# Designing an antibody Fv against a DUF167 domain-containing protein

Target sequence: MSLDVLVKPGSKHPGLSEEDGMLVLRVRERAIEGAANEACIRALAAAYGVAPSAVALVRGARARRKHFAIRVREKTKGRS

Starting Fv, numbered sequentially along each chain: VH: DVQLQESGPSLVKPSQTLSLTCSVTGDSVSVYQKSWIRKFPGNRLEYMGYVILRNEKYYNPSLKSRISITRDTSKNQYYLDLNSVTTEDTATYYCANRGYFYWGQGTLVTVSA VL: DIVLTQSPATLSVTPGNSVSLSCRASQSVESNLHWYQQKSHESPRLLIKFASTLFSGIPSRFSGSGSGTDFTLSINSVETEDFGMYFCQQVDYLPPTFGGGTKLEIK

Folding the sequences together gives this model.
């Protein structure tokens, strides 16, 4: 599955929220790369109940708007 | 400090709908995965389903059309509805927050005529 | 569904001794396995996440190891408060599934 996250750096109140149908991650770090990317991966992994290795940054490593892919595996083939 | 508390009836008759509420404090219902899990007599645990970001949902195929998980972000609550129950649905029901990291105390629901 | 087989079903131990509990998956779940403790009339408590990561607030006498299909929970120098049920849970495939549990009891 895939989704976009808007990163808001330099926040006093870090955390992941949903605002106007968009995922927003507030981080204390002022940069929008490096630590912010790792913070997004950890936050999305926690939110979806998956390992961090199941979350891949696809696009926007140096941008506020980042695009992620989350690997979700289903054992049964009875899709509804 | 995240806390979860299940509430609802402890006795439900066969063919009725089992309805439970999970009240969450210290975390947002709208963001992190919100799950329902049940433990049958004999210690068998079953994952029932979740609701998560953007009201996305997953239901265990074993419960398919019988289950509904919904949320009310203004009350910071989420809900379980299980339709057409039988005595085989007798279990302790747990709500869990952030996937599997925080669990409520559980509530025993007995399905009996 | 992925079957998790826990062994032994019951493990008797004298406080102070160390124990290892086994969880075997019917197929690889990589490291996507959690360990829980559940005492009588309590909710499950997360001990180890993702096979080997100790959860916050859990005593360091607990540790986890393994990947793929074979997983082990170790308790170094068992204390009286450690007696109860232990469950593994895989979260690699939907639906997440649980093992049948191991009861840790006083010898």
């Amino acid at each position: 599955m895939s989704l976009d996250v808007l990163v808001k750096p330099g926040s006093k109140h870090p955390g992941l929220s949903e605002e106007d149908g968009m995922l927003v991650l507030r981080v204390r770090e002022r940069a929008i790369e490096g630590a912010a990317n790792e913070a997004c991966i950890r936050a999305l992994a926690a939110a979806y109940g998956v390992a961090p290795s199941a979350v891949a940054l696809v696009r926007g490593a140096r941008a506020r708007r980042k695009h992620f892919a989350i690997r979700v595996r289903e054992k049964t083939k009875g899709r509804s | 400090d995240v806390q979860l508390q299940e509430s609802g009836p402890s006795l439900v008759k066969p063919s009725q709908t089992l309805s439970l509420t999970c009240s969450v404090t210290g975390d947002s219902v709208s963001v992190y995965q919100k799950s329902w899990i049940r433990k049958f007599p004999g210690n068998r645990l079953e994952y029932m389903g979740y609701v998560i970001l953007r009201n996305e949902k997953y239901y265990n195929p074993s419960l398919k059309s019988r289950i509904s998980i919904t949320r009310d972000t203004s009350k910071n609550q989420y809900y379980l509805d299980l339709n057409s129950v039988t005595t085989e649905d007798t279990a302790t029901y747990y709500c869990a927050n952030r996937g599997y990291f925080y669990w409520g105390q559980g509530t025993l629901v007995t399905v009996s005529a | 569904d992925i079957v998790l087989t826990q062994s032994p079903a019951t493990l008797s131990v004298t406080p102070g001794n160390s124990v290892s509990l086994s969880c075997r998956a019917s197929q690889s779940v990589e490291s996507n396995l959690h360990w829980y403790q559940q005492k009588s009339h309590e909710s499950p408590r997360l001990l180890i996440k993702f096979a080997s990561t100790l959860f916050s607030g859990i005593p360091s006498r607990f540790s986890g190891s393994g990947s793929g299909t074979d997983f082990t929970l170790s308790i170094n120098s068992v204390e009286t408060e450690d007696f109860g049920m232990y469950f593994c849970q895989q979260v690699d495939y939907l639906p997440p599934t649980f093992g049948g549990g191991t009861k840790l009891e006083i010898k």

All structures and binding effects described here are computed, and none is measured.

## The first and second heavy-chain loops

How would heavy-chain glutamine 33 to arginine and arginine 54 to phenylalanine change engagement with the target?

Prediction: Engagement weakens, so the starting design remains the current lead. Gln33 hydrogen-bonds to the backbone of target Ala47 and Tyr48, and Arg54 to that of Gly21. The candidate has no reliable placement, so its contacts cannot explain the decline.

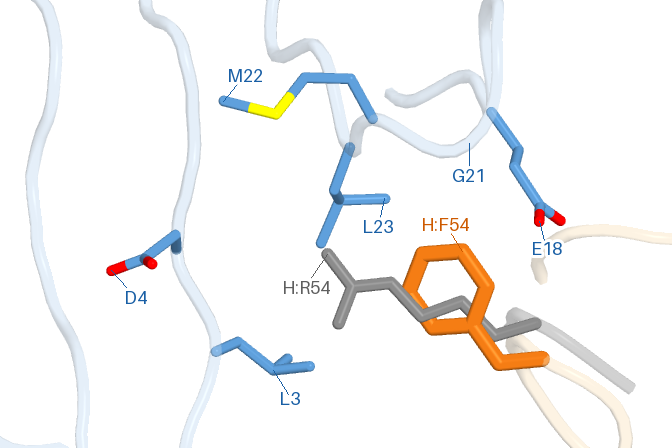
Heavy-chain arginine 54 to phenylalanine near target Glu18, Gly21 and Leu23, with the old side chain gray, the new one orange and target residues blue. Each close-up shows one of several predicted models, with close polar atoms joined by dashes; the text counts only contacts that most of the models share.

Is complex formation favoured or disfavoured by heavy-chain glutamine 33 to arginine and leucine 53 to phenylalanine?

Prediction: Favoured, and this becomes the current lead. Arg33 keeps the backbone bonds and adds packing against target Tyr48. Leu53 touched target Leu23 and Tyr48, whereas Phe53 covers Glu18, Gly21, Met22 and Leu23. The broader packing may outweigh a lost salt bridge between heavy-chain Arg71 and target Glu18.

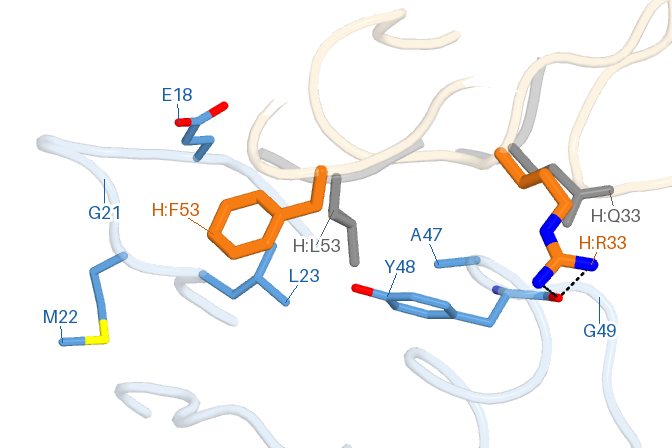
Heavy-chain leucine 53 to phenylalanine and glutamine 33 to arginine, with target Glu18, Leu23, Ala47 and Tyr48.

## Loops on both sides of the interface

What is the expected binding outcome of light-chain aspartate 92 to tyrosine and tyrosine 93 to histidine?

Prediction: Probably much diminished binding. In the current lead, Asp92 forms a salt bridge with target Arg73, and Tyr93 packs against it. The candidate's position is uncertain, leaving the cause open.

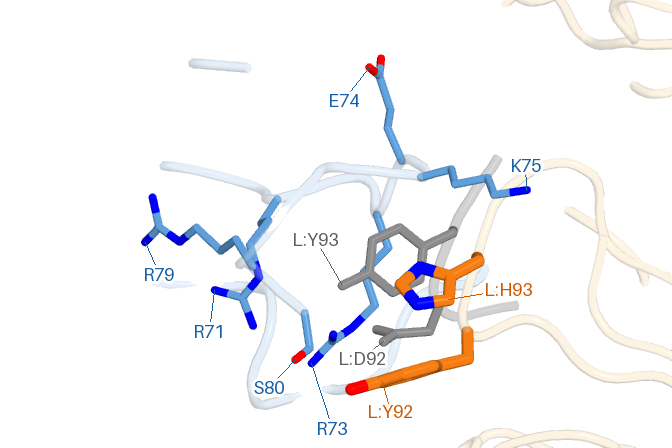
Light-chain aspartate 92 to tyrosine and tyrosine 93 to histidine, with target Arg73, Glu74 and Lys75.

How would heavy-chain serine 30 to threonine and phenylalanine 53 to leucine affect engagement?

Prediction: It weakens sharply. Ser30 only grazes target Glu18, while Phe53 packs broadly, so losing the ring is the likelier cause. No dependable model of the complex supports this inference.

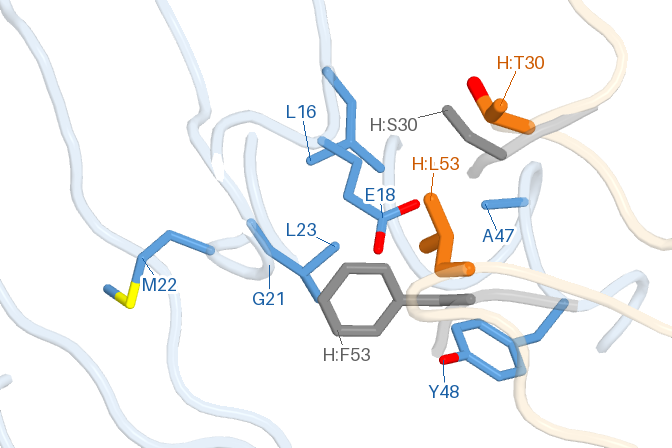
Heavy-chain serine 30 to threonine and phenylalanine 53 to leucine, with target Glu18, Gly21 and Leu23.

Do heavy-chain arginine 98 to tyrosine and light-chain asparagine 32 to aspartate favour or disfavour the complex?

Prediction: They disfavour it. Both positions are marginal to the interface before and after. The cost may be indirect: heavy-chain Arg33 stops packing on target Tyr48, and light-chain Tyr93 and Leu94 lose contacts with target Arg73.

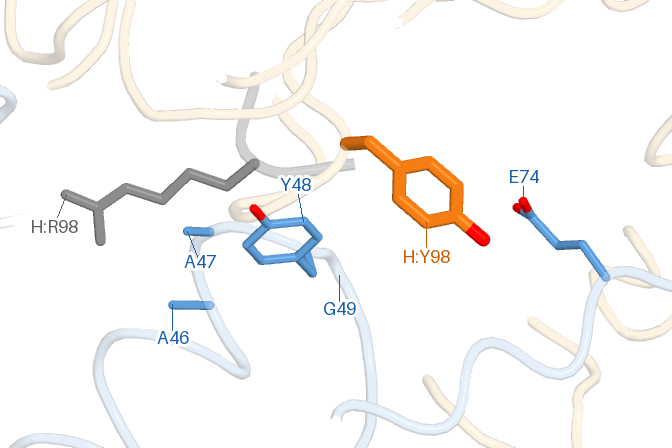
Heavy-chain arginine 98 to tyrosine, with target Ala46 and Gly49.

What binding outcome is expected from heavy-chain isoleucine 52 to valine and light-chain asparagine 32 to valine?

Prediction: Probably diminished binding. Val52 still packs on target Tyr48, and Val32, like Asn32, only brushes target Ala51. Light-chain Asp92 even gains a salt bridge to target Arg71, so the contacts offer no clear explanation.

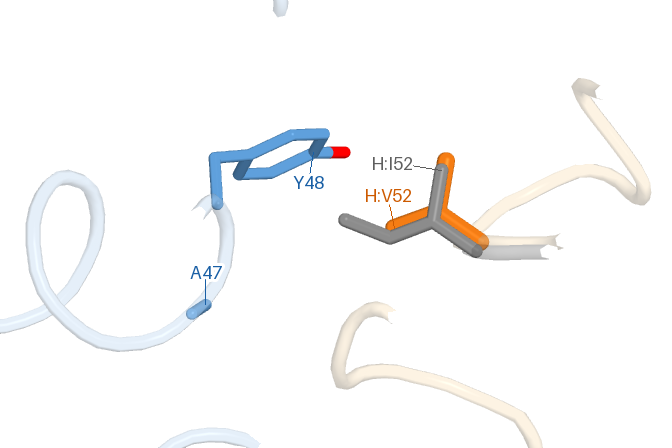
Heavy-chain isoleucine 52 to valine, with target Ala47 and Tyr48.

How would heavy-chain arginine 54 to phenylalanine and arginine 98 to aspartate change engagement?

Prediction: It strengthens greatly, making this the current lead. Phe54 replaces the hydrogen bond to target Gly21 with packing across Glu18, Gly21, Met22 and Leu23, plus a backbone hydrogen bond to Glu18. Heavy-chain Phe53 leaves target Glu18 and gains Leu3 and Tyr48, while Asp98 hardly meets the target.

Phe54 fared poorly in the earlier candidate with Leu53, so the two rings may work together on this largely nonpolar patch. Asp98 could also contribute.

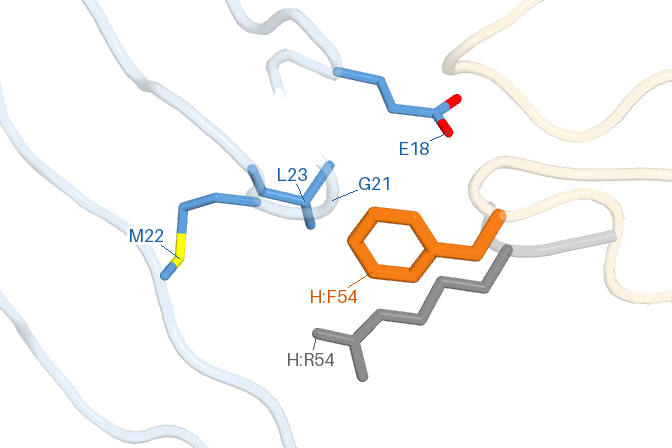
Heavy-chain arginine 54 to phenylalanine, with target Glu18, Gly21, Met22 and Leu23.

## The light-chain loops

Is complex formation favoured or disfavoured by light-chain glutamate 30 to glutamine and leucine 94 to phenylalanine?

Prediction: Disfavoured. Neutral Gln30 gives up salt bridges to target Arg71 and Arg73. Phe94 keeps the backbone bonds to target Arg73 and Lys75 and the packing on Glu74, but loses Val72. Either loss could matter.

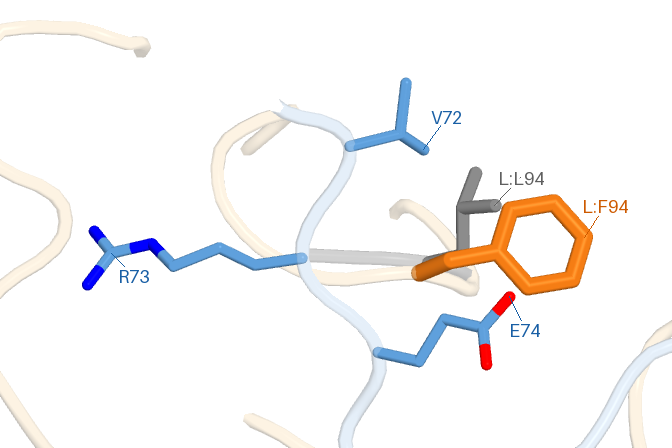
Light-chain leucine 94 to phenylalanine, with target Val72, Arg73 and Glu74.

What is the expected outcome of light-chain phenylalanine 50 to glutamate and aspartate 92 to tyrosine?

Prediction: Probably diminished binding. Phe50 covers target Val50 and Ala51, but Glu50 retains only Ala51, and its charge likely suits that nonpolar spot poorly. Tyr92 packs on target Arg73 without a salt bridge, and light-chain Glu30 loses its bridges too.

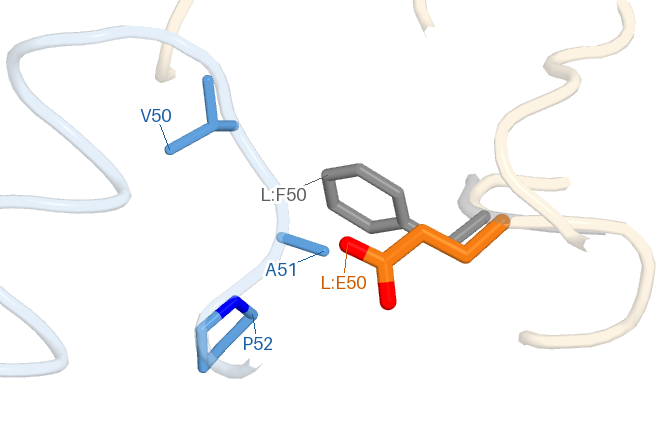
Light-chain phenylalanine 50 to glutamate, with target Val50, Ala51 and Pro52.

## Heavy-chain positions around the two rings

How would heavy-chain serine 30 to threonine and lysine 34 to serine alter engagement?

Prediction: It strengthens, and both substitutions join the current lead. Ser30 grazed target Glu18, but Thr30 makes no lasting contact, nor does position 34 in either form. The benefit may be indirect, since heavy-chain Tyr32 gains packing on target Leu16 and light-chain Ile2 on target Lys75.

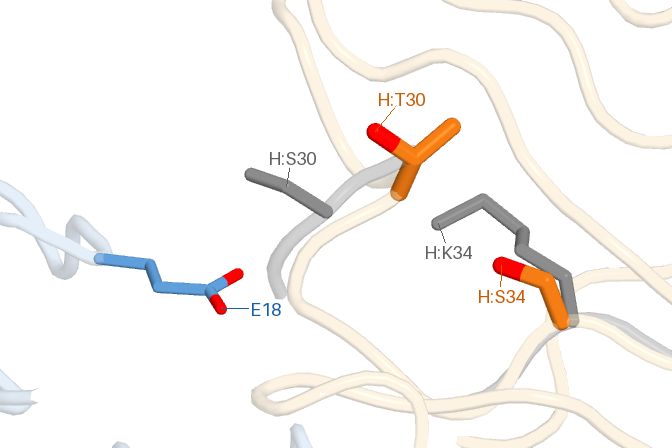
Heavy-chain serine 30 to threonine and lysine 34 to serine, with target Glu18.

Is the complex favoured or disfavoured by heavy-chain phenylalanine 53 to leucine and phenylalanine 54 to arginine?

Prediction: Strongly disfavoured. Leu53 keeps target Leu23 and Tyr48 but loses Leu3. Arg54 merely skims target Ser2, Leu3 and Glu18 instead of covering Gly21 to Leu23. Heavy-chain Tyr32 also loses contacts. This supports the inferred value of the aromatic pair.

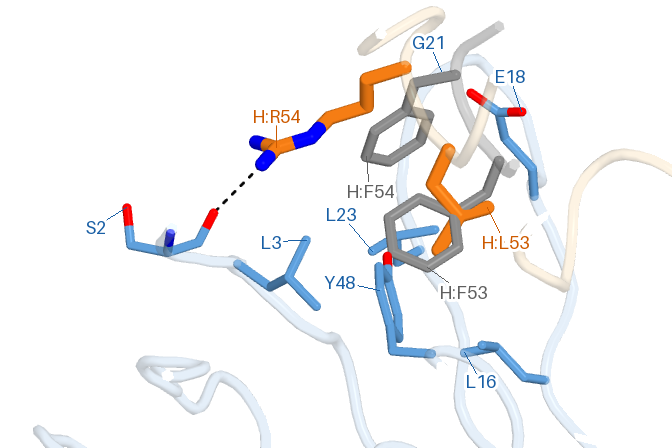
Heavy-chain phenylalanine 53 to leucine and phenylalanine 54 to arginine, with target Leu3, Glu18, Leu23 and Tyr48.

## The centre and edges of the interface

What is the expected binding outcome of light-chain aspartate 92 to serine and tyrosine 93 to methionine?

Prediction: Probably unchanged binding, and the current lead stays. Ser92 drops the salt bridge to target Arg73, while Met93 preserves packing on Arg73, Glu74 and Lys75. Light-chain Asp1 gains a bridge to target Lys75 as Ile2 and Gln27 let go. Neither the charge at 92 nor the ring at 93 appears essential.

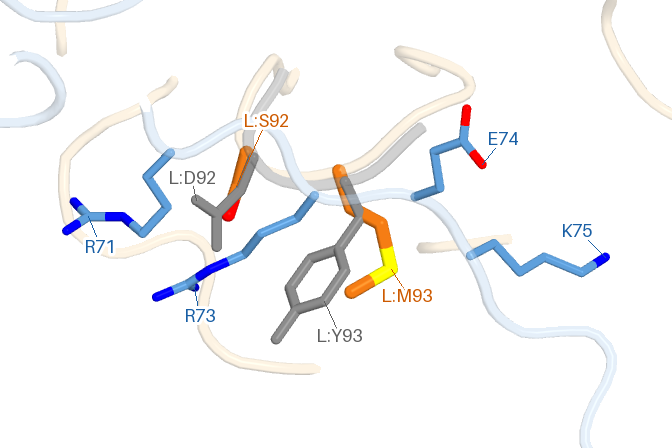
Light-chain aspartate 92 to serine and tyrosine 93 to methionine, with target Arg73, Glu74 and Lys75.

How would heavy-chain serine 34 to leucine and phenylalanine 54 to arginine change engagement?

Prediction: It weakens. Position 34 still has no stable target contact. Arg54 abandons the patch Phe54 covered and only grazes target Leu3, while heavy-chain Phe53 trades target Leu3 and Tyr48 for Glu18. This suggests that Phe54 helps position its neighbour, although Leu34 may share the blame.

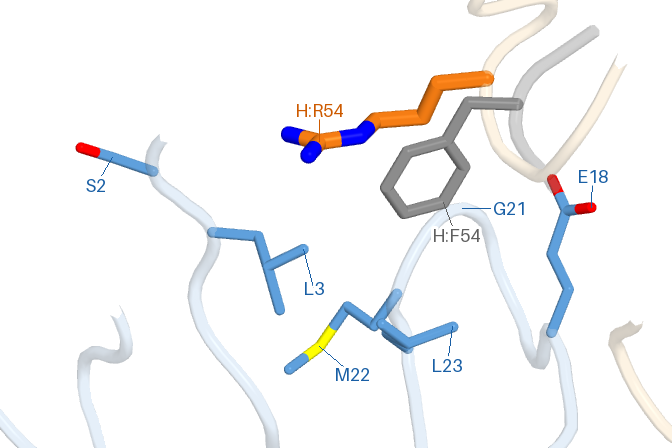
Heavy-chain phenylalanine 54 to arginine, with target Leu3, Glu18, Gly21 and Leu23.

Do heavy-chain glycine 99 to asparagine and light-chain tyrosine 93 to asparagine favour or disfavour complex formation?

Prediction: They disfavour it. Asn99 packs on target Ala46, which Gly99 only brushed, but heavy-chain Tyr100 loses that contact. Asn93 keeps target Arg73 and Lys75 but loses Glu74, perhaps because it is shorter than tyrosine or methionine.

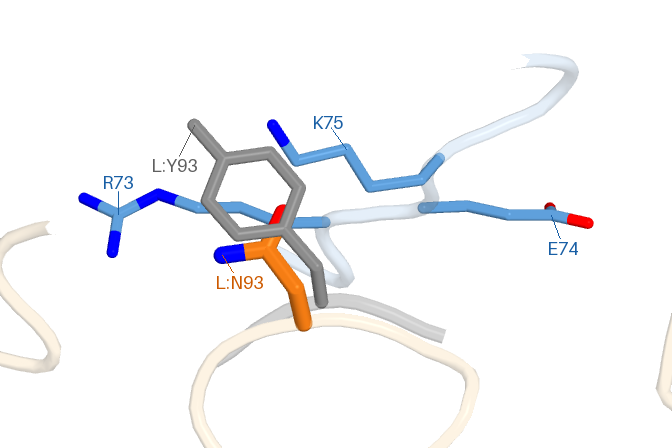
Light-chain tyrosine 93 to asparagine, with target Arg73, Glu74 and Lys75.

What binding outcome is expected from heavy-chain tyrosine 32 to lysine and glycine 99 to glutamate?

Prediction: Probably much diminished binding. Tyr32 packs on target Leu16, Ala46 and Ala47, whereas Lys32 just reaches Ala47. Glu99, like Asn99, takes over target Ala46 from heavy-chain Tyr100. Charged side chains seem a poor match for this nonpolar surface.

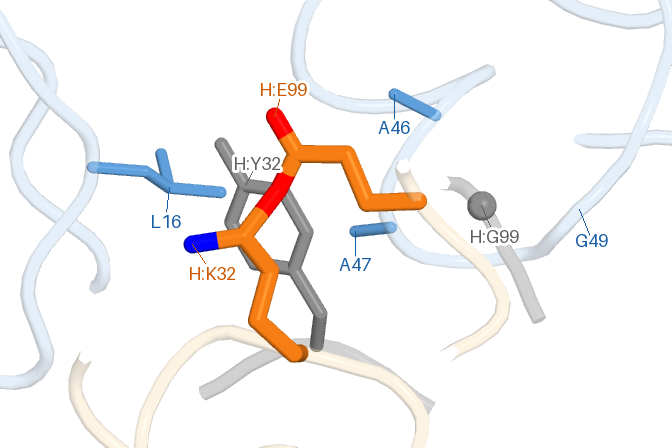
Heavy-chain tyrosine 32 to lysine and glycine 99 to glutamate, with target Leu16, Ala46 and Ala47.

How would heavy-chain tyrosine 58 to histidine and light-chain glutamate 30 to threonine affect engagement?

Prediction: It stays about the same, so neither substitution is kept. His58 retains packing on target Glu74 and adds a hydrogen bond, while Thr30 loses the salt bridges to target Arg71 and Arg73. Either these effects cancel or the bridges contribute little.

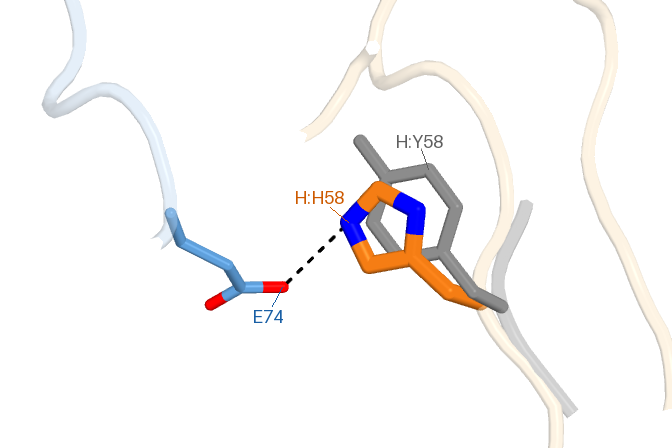
Heavy-chain tyrosine 58 to histidine, with target Glu74.

Is complex formation favoured or disfavoured by heavy-chain arginine 33 to glutamine and phenylalanine 54 to serine?

Prediction: Strongly disfavoured. In the current lead, Arg33 packs on target Tyr48 and Phe54 covers Glu18 and Gly21 to Leu23. Smaller side chains plausibly sacrifice that packing, but the candidate cannot be placed reliably.

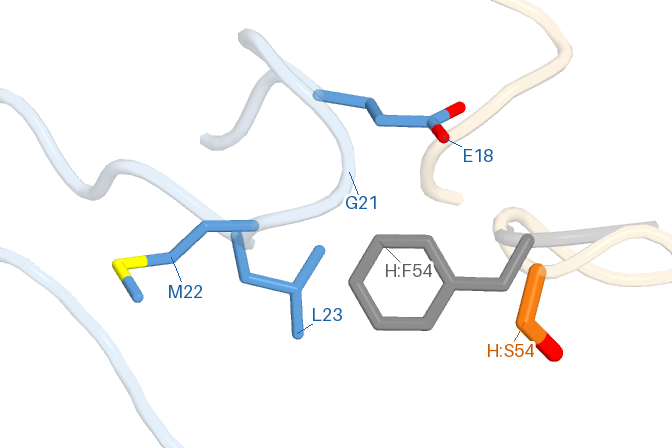
Heavy-chain arginine 33 to glutamine and phenylalanine 54 to serine, with target Glu18, Gly21, Met22 and Leu23.

## What the target wants from a binder

The best design carries heavy-chain Thr30, Arg33, Ser34, Phe53, Phe54 and Asp98 with the original light chain. It is predicted to bind far better than the start, with a confidently modelled interface.

Its sequence: VH: DVQLQESGPSLVKPSQTLSLTCSVTGDSVTVYRSSWIRKFPGNRLEYMGYVIFFNEKYYNPSLKSRISITRDTSKNQYYLDLNSVTTEDTATYYCANDGYFYWGQGTLVTVSA VL: DIVLTQSPATLSVTPGNSVSLSCRASQSVESNLHWYQQKSHESPRLLIKFASTLFSGIPSRFSGSGSGTDFTLSINSVETEDFGMYFCQQVDYLPPTFGGGTKLEIK

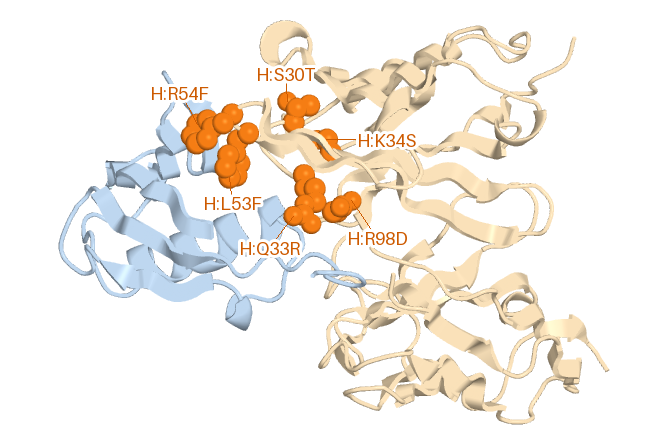
The final complex, with the target pale blue, the binder pale orange and side chains that differ from the start as orange spheres.

On the heavy chain, the predictions favour aromatic rings at 53 and 54, covering target Leu3, Glu18, Gly21 to Leu23 and Tyr48. They also favour Tyr32 against target Leu16, Ala46 and Ala47, and Arg33 and Ile52 against Tyr48. Glycine at 99 appears to leave room for Tyr100.

On the light chain, they favour Phe50 over target Val50 and Ala51, a large side chain such as tyrosine or methionine at 93, and Leu94 with its backbone bonded to target Arg73 and Lys75. The acids at 30 and 92 complement the target's arginines, but each can be replaced without predicted loss in one pairing.

The predictions argue against giving up either heavy-chain phenylalanine, placing charge at heavy-chain 32 or light-chain 50, enlarging heavy-chain 99, and putting tyrosine at light-chain 92. Because every candidate combines two substitutions, these preferences for individual positions remain inferences.